Scientist: The target is an HNH endonuclease signature motif containing protein from Candidatus Binatus sp., shown here as what may be a single domain: MAYEYPFASVGEQLKLSVWAKGEIALGYNPIFYRRDAFGAWMQYSAHANTSSHFGWEIGHIKPVEQGGSDELSNLQPLQWRNNRIRTAPQP

The starting minibinder is: SEDADFDVFTPVDVISFLSDIFRYKRAGMTDREIVDELAPFPMNDNGVSERVARRFIRRLIELAAEHDSPEAAHAVFMRERRRRRRR

Backbone model:
Amino acid sequence: MAYEYPFASVGEQLKLSVWAKGEIALGYNPIFYRRDAFGAWMQYSAHANTSSHFGWEIGHIKPVEQGGSDELSNLQPLQWRNNRIRTAPQP
Amino acid sequence: SEDADFDVFTPVDVISFLSDIFRYKRAGMTDREIVDELAPFPMNDNGVSERVARRFIRRLIELAAEHDSPEAAHAVFMRERRRRRRR
């Protein structure tokens, strides 16, 4: 559980830098809303909120298991379900 | 019509759920699986009953089946709400 949030204590600067990599949605304010790489919608203020459809987390573009780094260049904002699905077994 | 129960959902709520629905359908999820997956969020985010949440998601699935994109389905949903509210 605790290992799902490697950036829980990261400063606001890193969170903002990662958020800025989210896809802009035409007609919606990108300060508040962006889309992740899967097209799922995220709300900035819902960071780490797994009770919200808009909840998002800092994820890796290249998984750590495959040698991905923690550098900003390898980080992306992901809707929290899309960050979970990549690491959980599927039937 | 019970469609007034859906007035609590913002335009962003609607497009966000539609985006997930289109993606889930492409991935091969059944309508029932999609409803079960998404219905908890209207309950948590918007404070609606489980019955209203499930009806809302099913309505969006119907729209998704009739249109080519989340944006097209969203426009129809919002236009129908505007027409109903003007009466």

Colleague: Every structure and every verdict on binding here is a computed prediction, not a measurement.

Scientist: The first round is V12M. The binder's V12, in helix 2, rests against target Y28, Y33, W41 and F54. How does methionine fare?

Colleague: The calculation disfavors it, so the starting design remains the incumbent. Methionine reaches the same rings, but its long, flexible chain may fit them less neatly than compact valine.

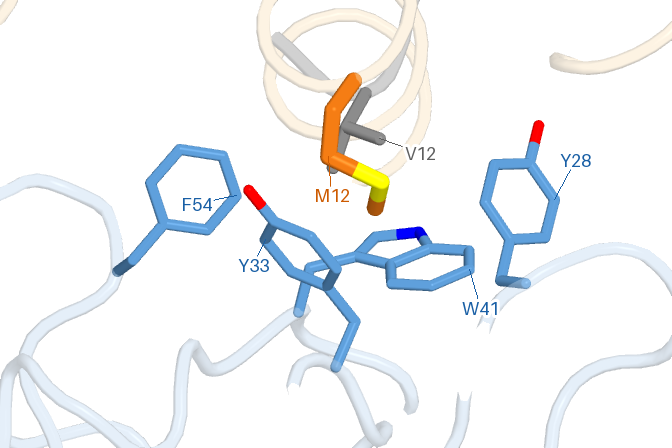
V12M beside target Y28, Y33, W41 and F54, with the old side chain gray, the new one orange and target residues blue. Only one of the repeated predictions is pictured each time, with dashes for its possible hydrogen bonds; the text counts only contacts that most of the models share.

Scientist: What about I15Y? One helical turn along, the binder's I15 leans on target W41.

Colleague: That is predicted to be very harmful. Tyrosine keeps W41 and adds target Y28, but the ring is probably too bulky here. More contact need not mean a better fit.

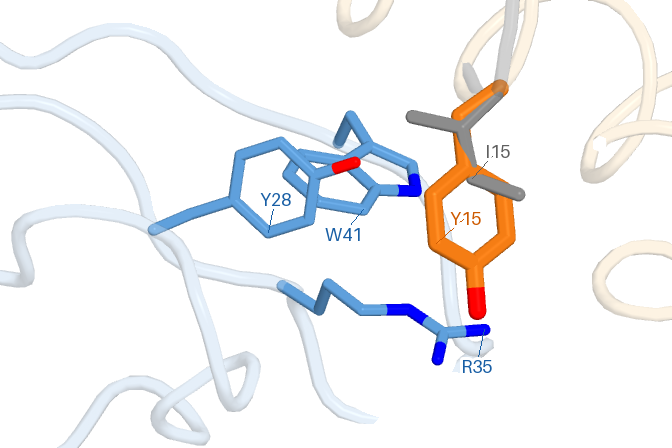
I15Y with target Y28, R35 and W41.

Scientist: Next is F41T, in helix 3. The binder's F41 lies against target S51, S52, H53, W80 and R81.

Colleague: The calculation favors it, and it becomes the incumbent. Threonine touches only S52 and H53. Elsewhere, binder D20 gains a hydrogen bond to target Q79, binder E37 gains one to R81 involving the backbone, and binder S16 swaps its bond to H53 for a backbone one. Removing the ring may let the helices settle better against this largely polar patch.

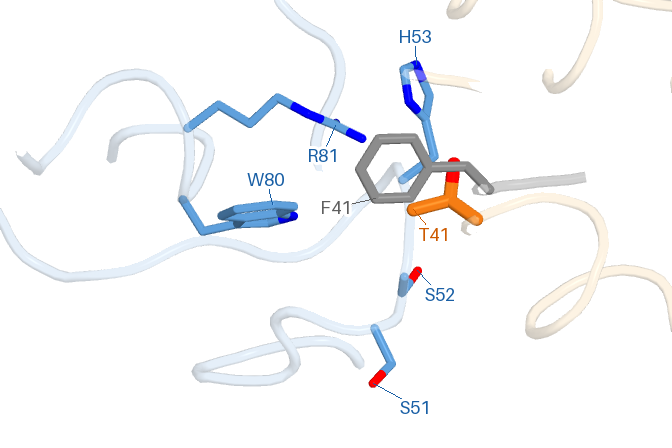
F41T with target S51, S52, H53, W80 and R81.

Scientist: And N44F? The binder's N44 sits against target S51 and hydrogen-bonds to its backbone.

Colleague: It is strongly disfavored by the calculation. Phenylalanine finds no lasting contact, and neighboring binder D45 loses its hydrogen bonds to target S52 and the H53 backbone. A side chain unable to hydrogen-bond seems to loosen the hold on this loop.

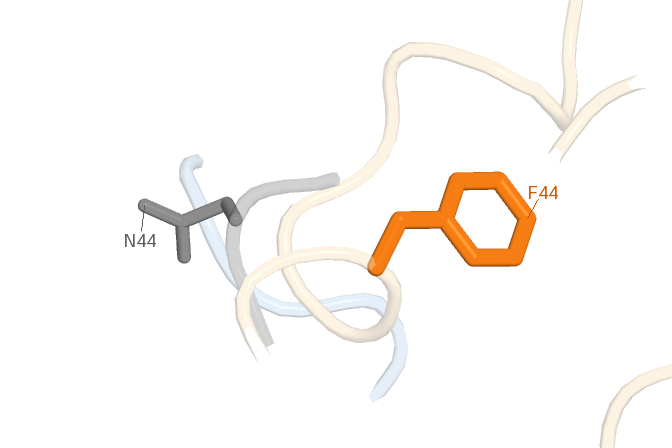
N44F, with the old binder laid onto the new pose and no target residue close enough to draw.

Scientist: Back in helix 2, binder D20 touches target H53 and hydrogen-bonds to it and Q79. What does D20Y do?

Colleague: The prediction is that it does serious harm. The binder can no longer be placed with confidence, so new contacts can't be read. Presumably a large ring cannot replace a small carboxylate in this polar spot.

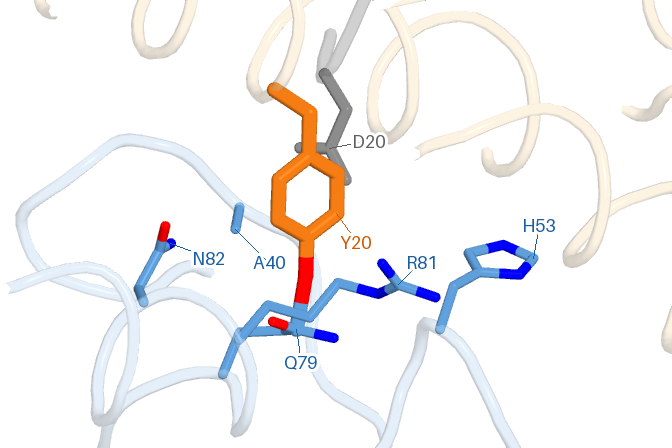
D20Y with target A40, H53, Q79, R81 and N82.

Scientist: Then T41E, where the binder's threonine rests on target S52 and H53?

Colleague: The calculation heavily disfavors it. Glutamate keeps those contacts and adds a hydrogen bond to H53 and a salt bridge with target R81. Binder S16 regains a bond to H53, while D20 loses its bond to Q79. Since threonine also beats phenylalanine, I infer that a small side chain matters more here than extra interactions.

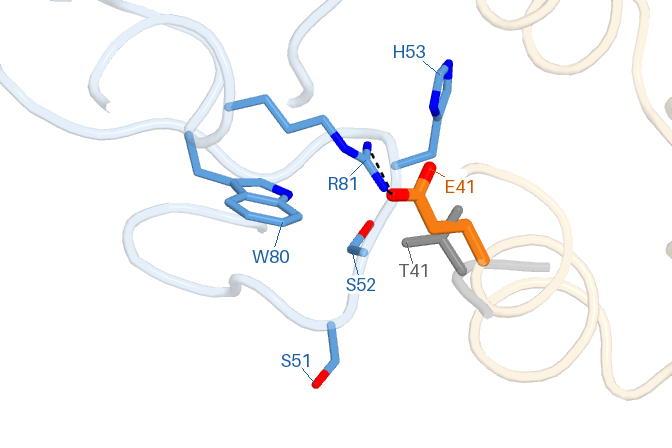
T41E with target S51, S52, H53, W80 and R81.

Scientist: How does Y24H go? The binder's Y24, in helix 2, lies against target A88.

Colleague: A large predicted loss follows. Histidine makes no consistent target contact. The smaller ring may fall short of A88 or support the binder's fold less well, though one lost contact hardly explains so much harm.

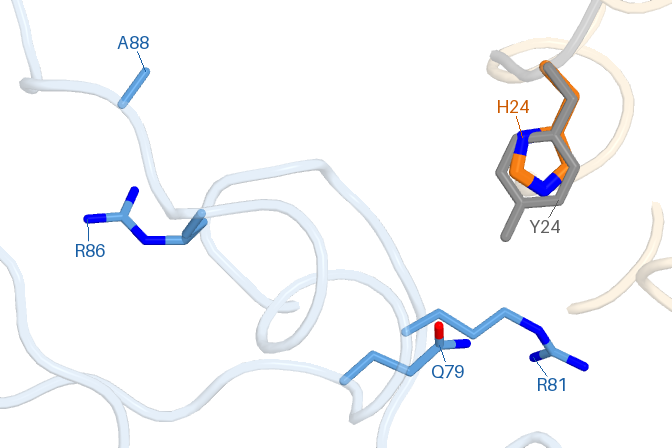
Y24H with target Q79, R81, R86 and A88.

Scientist: Now F17Y, also in helix 2. The binder's phenylalanine sits against target H53.

Colleague: It is predicted to be helpful, so the incumbent now carries F41T and F17Y. Tyrosine still rests on H53, and the differences lie nearby. Binder D20 leaves H53 and forms a salt bridge with target R81, T41 hydrogen-bonds to R81, and S16 gains a bond to H53, while E37 loses its backbone bond with R81. The hydroxyl shows no target bond of its own, so it may act indirectly.

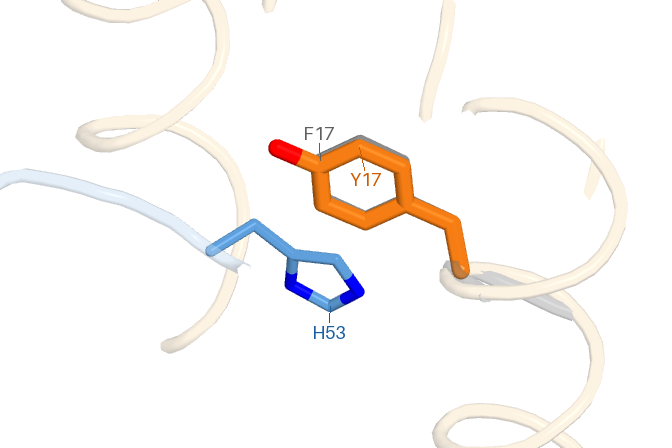
F17Y with target H53.

Scientist: The binder's S19 hydrogen-bonds to target R35 and the backbone of G39. What happens with S19V?

Colleague: It is predicted to be harmless, with no gain, so serine stays. Valine only grazes target R35, G39, A40 and W41, and binder D20 loses its salt bridge to R81. Those interactions appear dispensable, perhaps because water competes for them.

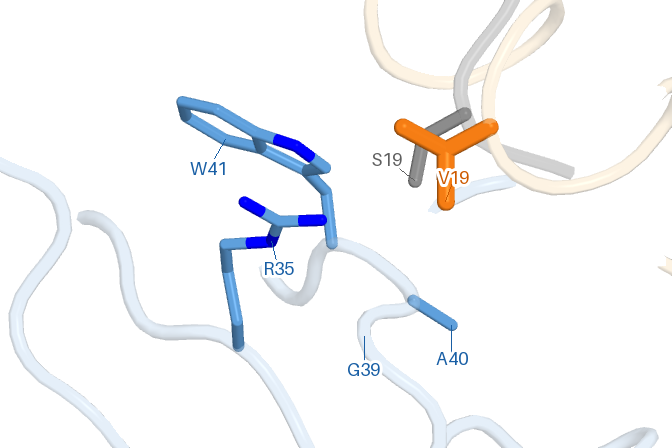
S19V with target R35, G39, A40 and W41.

Scientist: And R32I? The binder's R32, in helix 3, has no regular contact with the target.

Colleague: The calculation is indifferent, and the change isn't kept. Isoleucine doesn't engage the target either, which probably explains it.

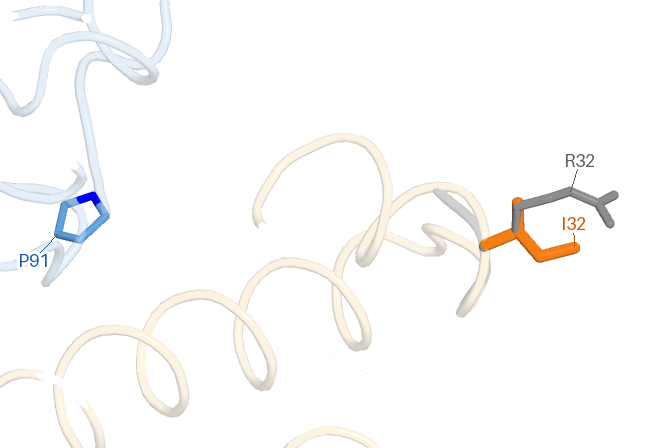
R32I with target P91.

Scientist: This round brings V12M to the current incumbent, whose valine still meets target Y28, Y33, W41 and F54.

Colleague: Once more it is disfavored by the calculation. Methionine has the same partners, so the contacts alone don't explain the loss, but shape is again a plausible cause.

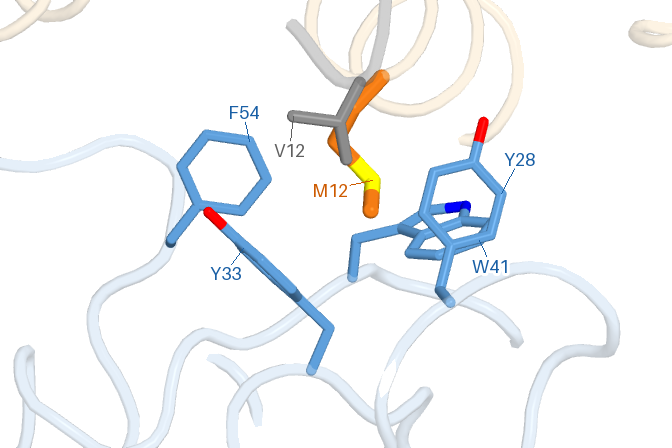
V12M with target Y28, Y33, W41 and F54.

Scientist: What of L38K? The binder's L38, in helix 3, just brushes target H53 and R81.

Colleague: It is predicted to be very harmful. Lysine hydrogen-bonds to H53 but brings a positive charge close to R81, and repulsion is the likely problem. The binder also loses the S16 backbone bond with H53, the D20 salt bridge, and R23's contact with target F38.

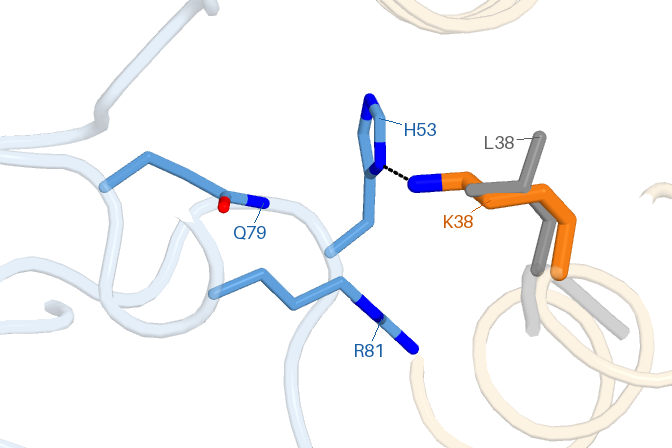
L38K with target H53, Q79 and R81.

Scientist: Next comes M29W, in a binder loop where the methionine touches target P89.

Colleague: The prediction hardly moves, and the incumbent stands. Tryptophan also rests on P89, so this site seems to have room for bulk without rewarding it.

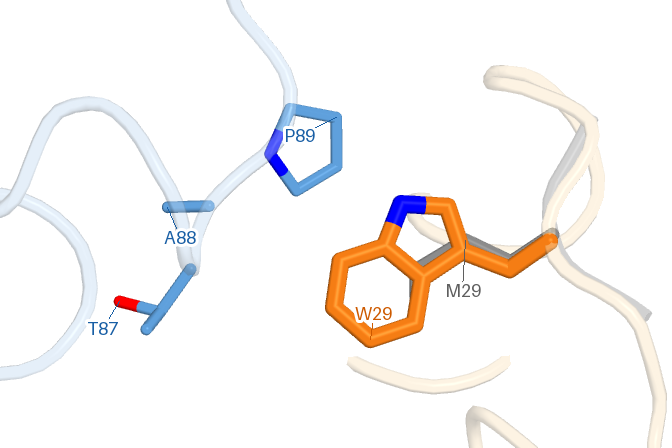
M29W with target T87, A88 and P89.

Scientist: How about I15V, with the binder's isoleucine against target W41?

Colleague: That is predicted to be harmless, but no better, so isoleucine remains. Valine keeps the W41 contact, although the salt bridge from binder D20 disappears. Set beside tyrosine, this suggests a modest aliphatic side chain is enough.

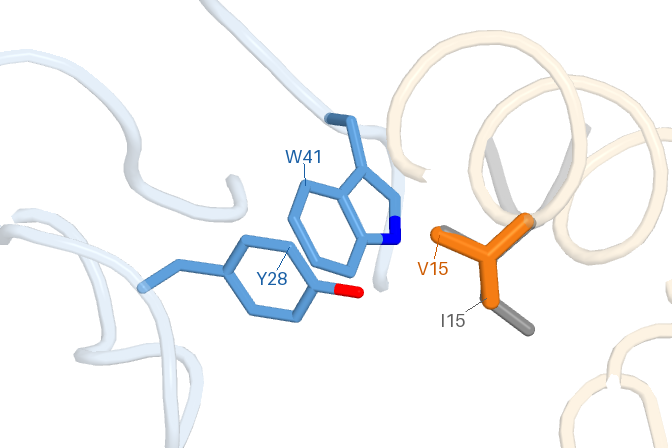
I15V with target Y28 and W41.

Scientist: The binder's Y17 lies against target H53. What does Y17I give?

Colleague: The calculation comes down strongly against it. Isoleucine still touches H53, but binder D20 loses its salt bridge to R81 and returns to H53, T41 loses its bond to R81, and E37 regains its backbone bond there. That resembles the arrangement with phenylalanine. Tyrosine's flat ring and hydroxyl together may suit this site better than either purely hydrophobic residue.

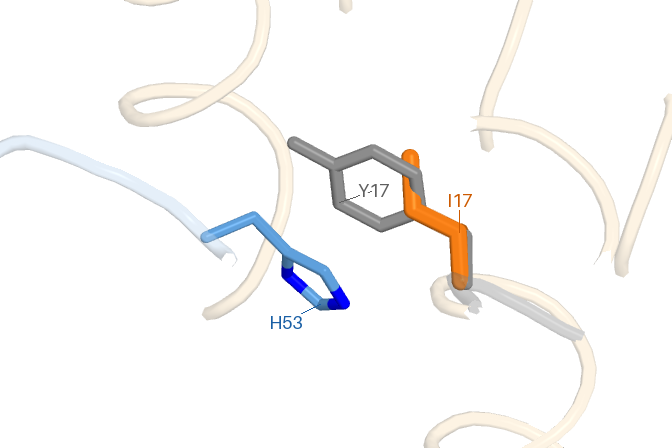
Y17I with target H53.

Scientist: And L38F, starting from the binder leucine's light contact with target H53 and R81?

Colleague: It comes out neutral in the calculation and isn't carried forward. The ring sits more fully against both, while binder D20 touches H53 and loses its salt bridge. Given the lysine result, this position seems to tolerate bulk better than positive charge.

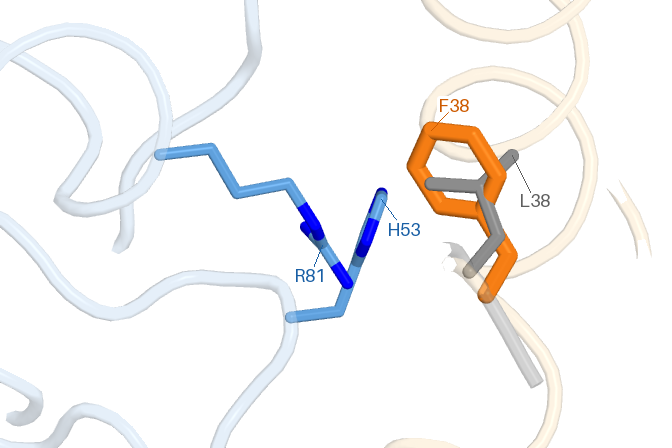
L38F with target H53 and R81.

Scientist: What about V12I, where the binder's valine nestles among target Y28, Y33, W41 and F54?

Colleague: It is predicted to be neither helpful nor harmful, so valine stays. Isoleucine meets the same rings. Like valine, and unlike methionine, it branches close to the backbone, which may be the shape this patch prefers.

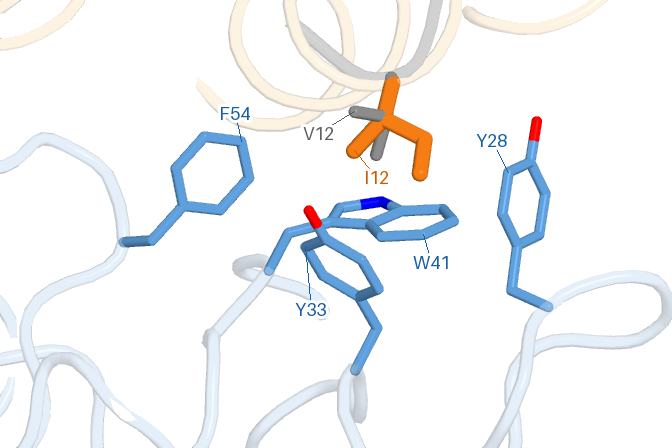
V12I with target Y28, Y33, W41 and F54.

Scientist: Now D20N. In the incumbent, binder D20 hydrogen-bonds to target Q79 and forms a salt bridge with R81.

Colleague: The change is strongly disfavored by the calculation. The binder adopts a different pose, with asparagine bonded to the backbone of target F38. Asparagine is nearly aspartate's size, so this and the tyrosine result point to the carboxylate. The salt bridge alone can't be the explanation, since several harmless changes lose it too.

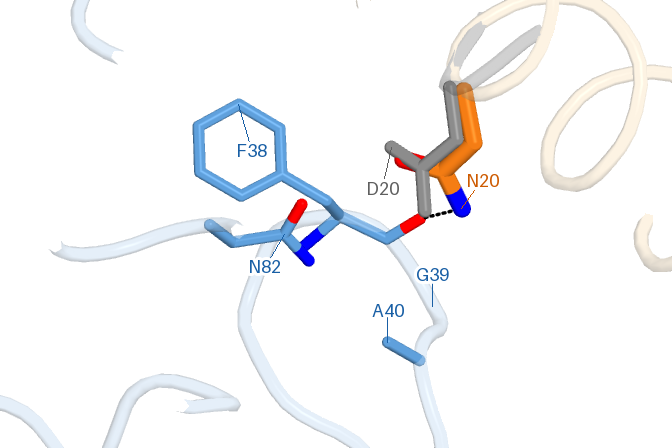
D20N with target F38, G39, A40 and N82, the old binder laid onto the new pose.

Scientist: And D45S? The binder's D45, in helix 3, rests on target S52 and hydrogen-bonds to it and the H53 backbone.

Colleague: It is predicted to do substantial harm. Serine bonds to the backbone of target S51 instead, while binder N44 loses its own bond there and D20 loses its salt bridge. Serine probably lacks the reach and paired oxygens that let aspartate hold this loop.

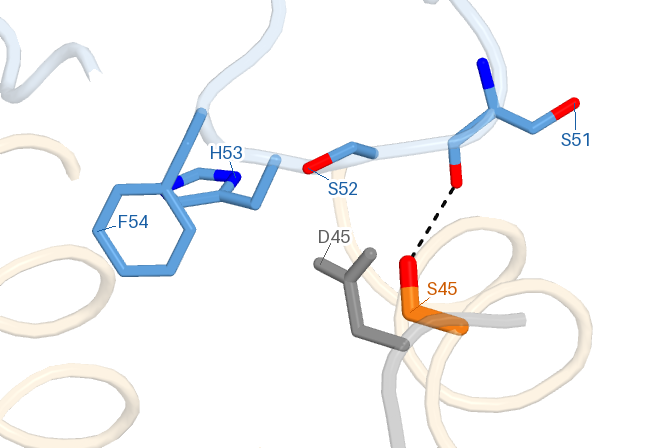
D45S with target S51, S52, H53 and F54.

Scientist: Which design is best overall?

Colleague: The one carrying F41T and F17Y. The calculation favors it over the start by a wide margin, and its interface is modelled with confidence: SEDADFDVFTPVDVISYLSDIFRYKRAGMTDREIVDELAPTPMNDNGVSERVARRFIRRLIELAAEHDSPEAAHAVFMRERRRRRRR

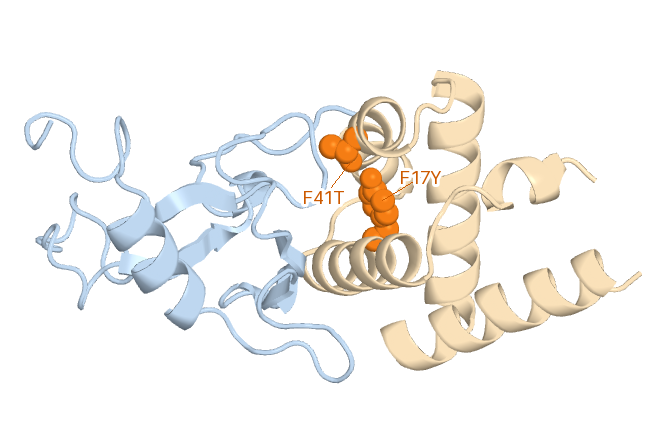
The final complex, with the target pale blue, the binder pale orange and side chains that differ from the start as orange spheres.

Scientist: So what does this target want from a binder?

Colleague: On the target's aromatic patch of Y28, Y33, W41 and F54, the predictions favor compact, branched side chains: valine or isoleucine at binder positions 12 and 15, with S16 alongside. Along the target's S51 to H53 loop, they favor tyrosine at binder position 17, a small threonine at 41, and the hydrogen bonding of N44 and D45. Near target Q79 and R81, they favor aspartate at 20 and an uncharged residue at 38, with binder E37 also pairing with R81. Y24 is worth keeping, while positions 19, 29 and 32 tolerate the changes tried.

The predictions argue against methionine at 12, large rings at 15, 20, 41 or 44, glutamate at 41, isoleucine at 17, positive charge beside target R81, and giving up either aspartate at 20 or 45.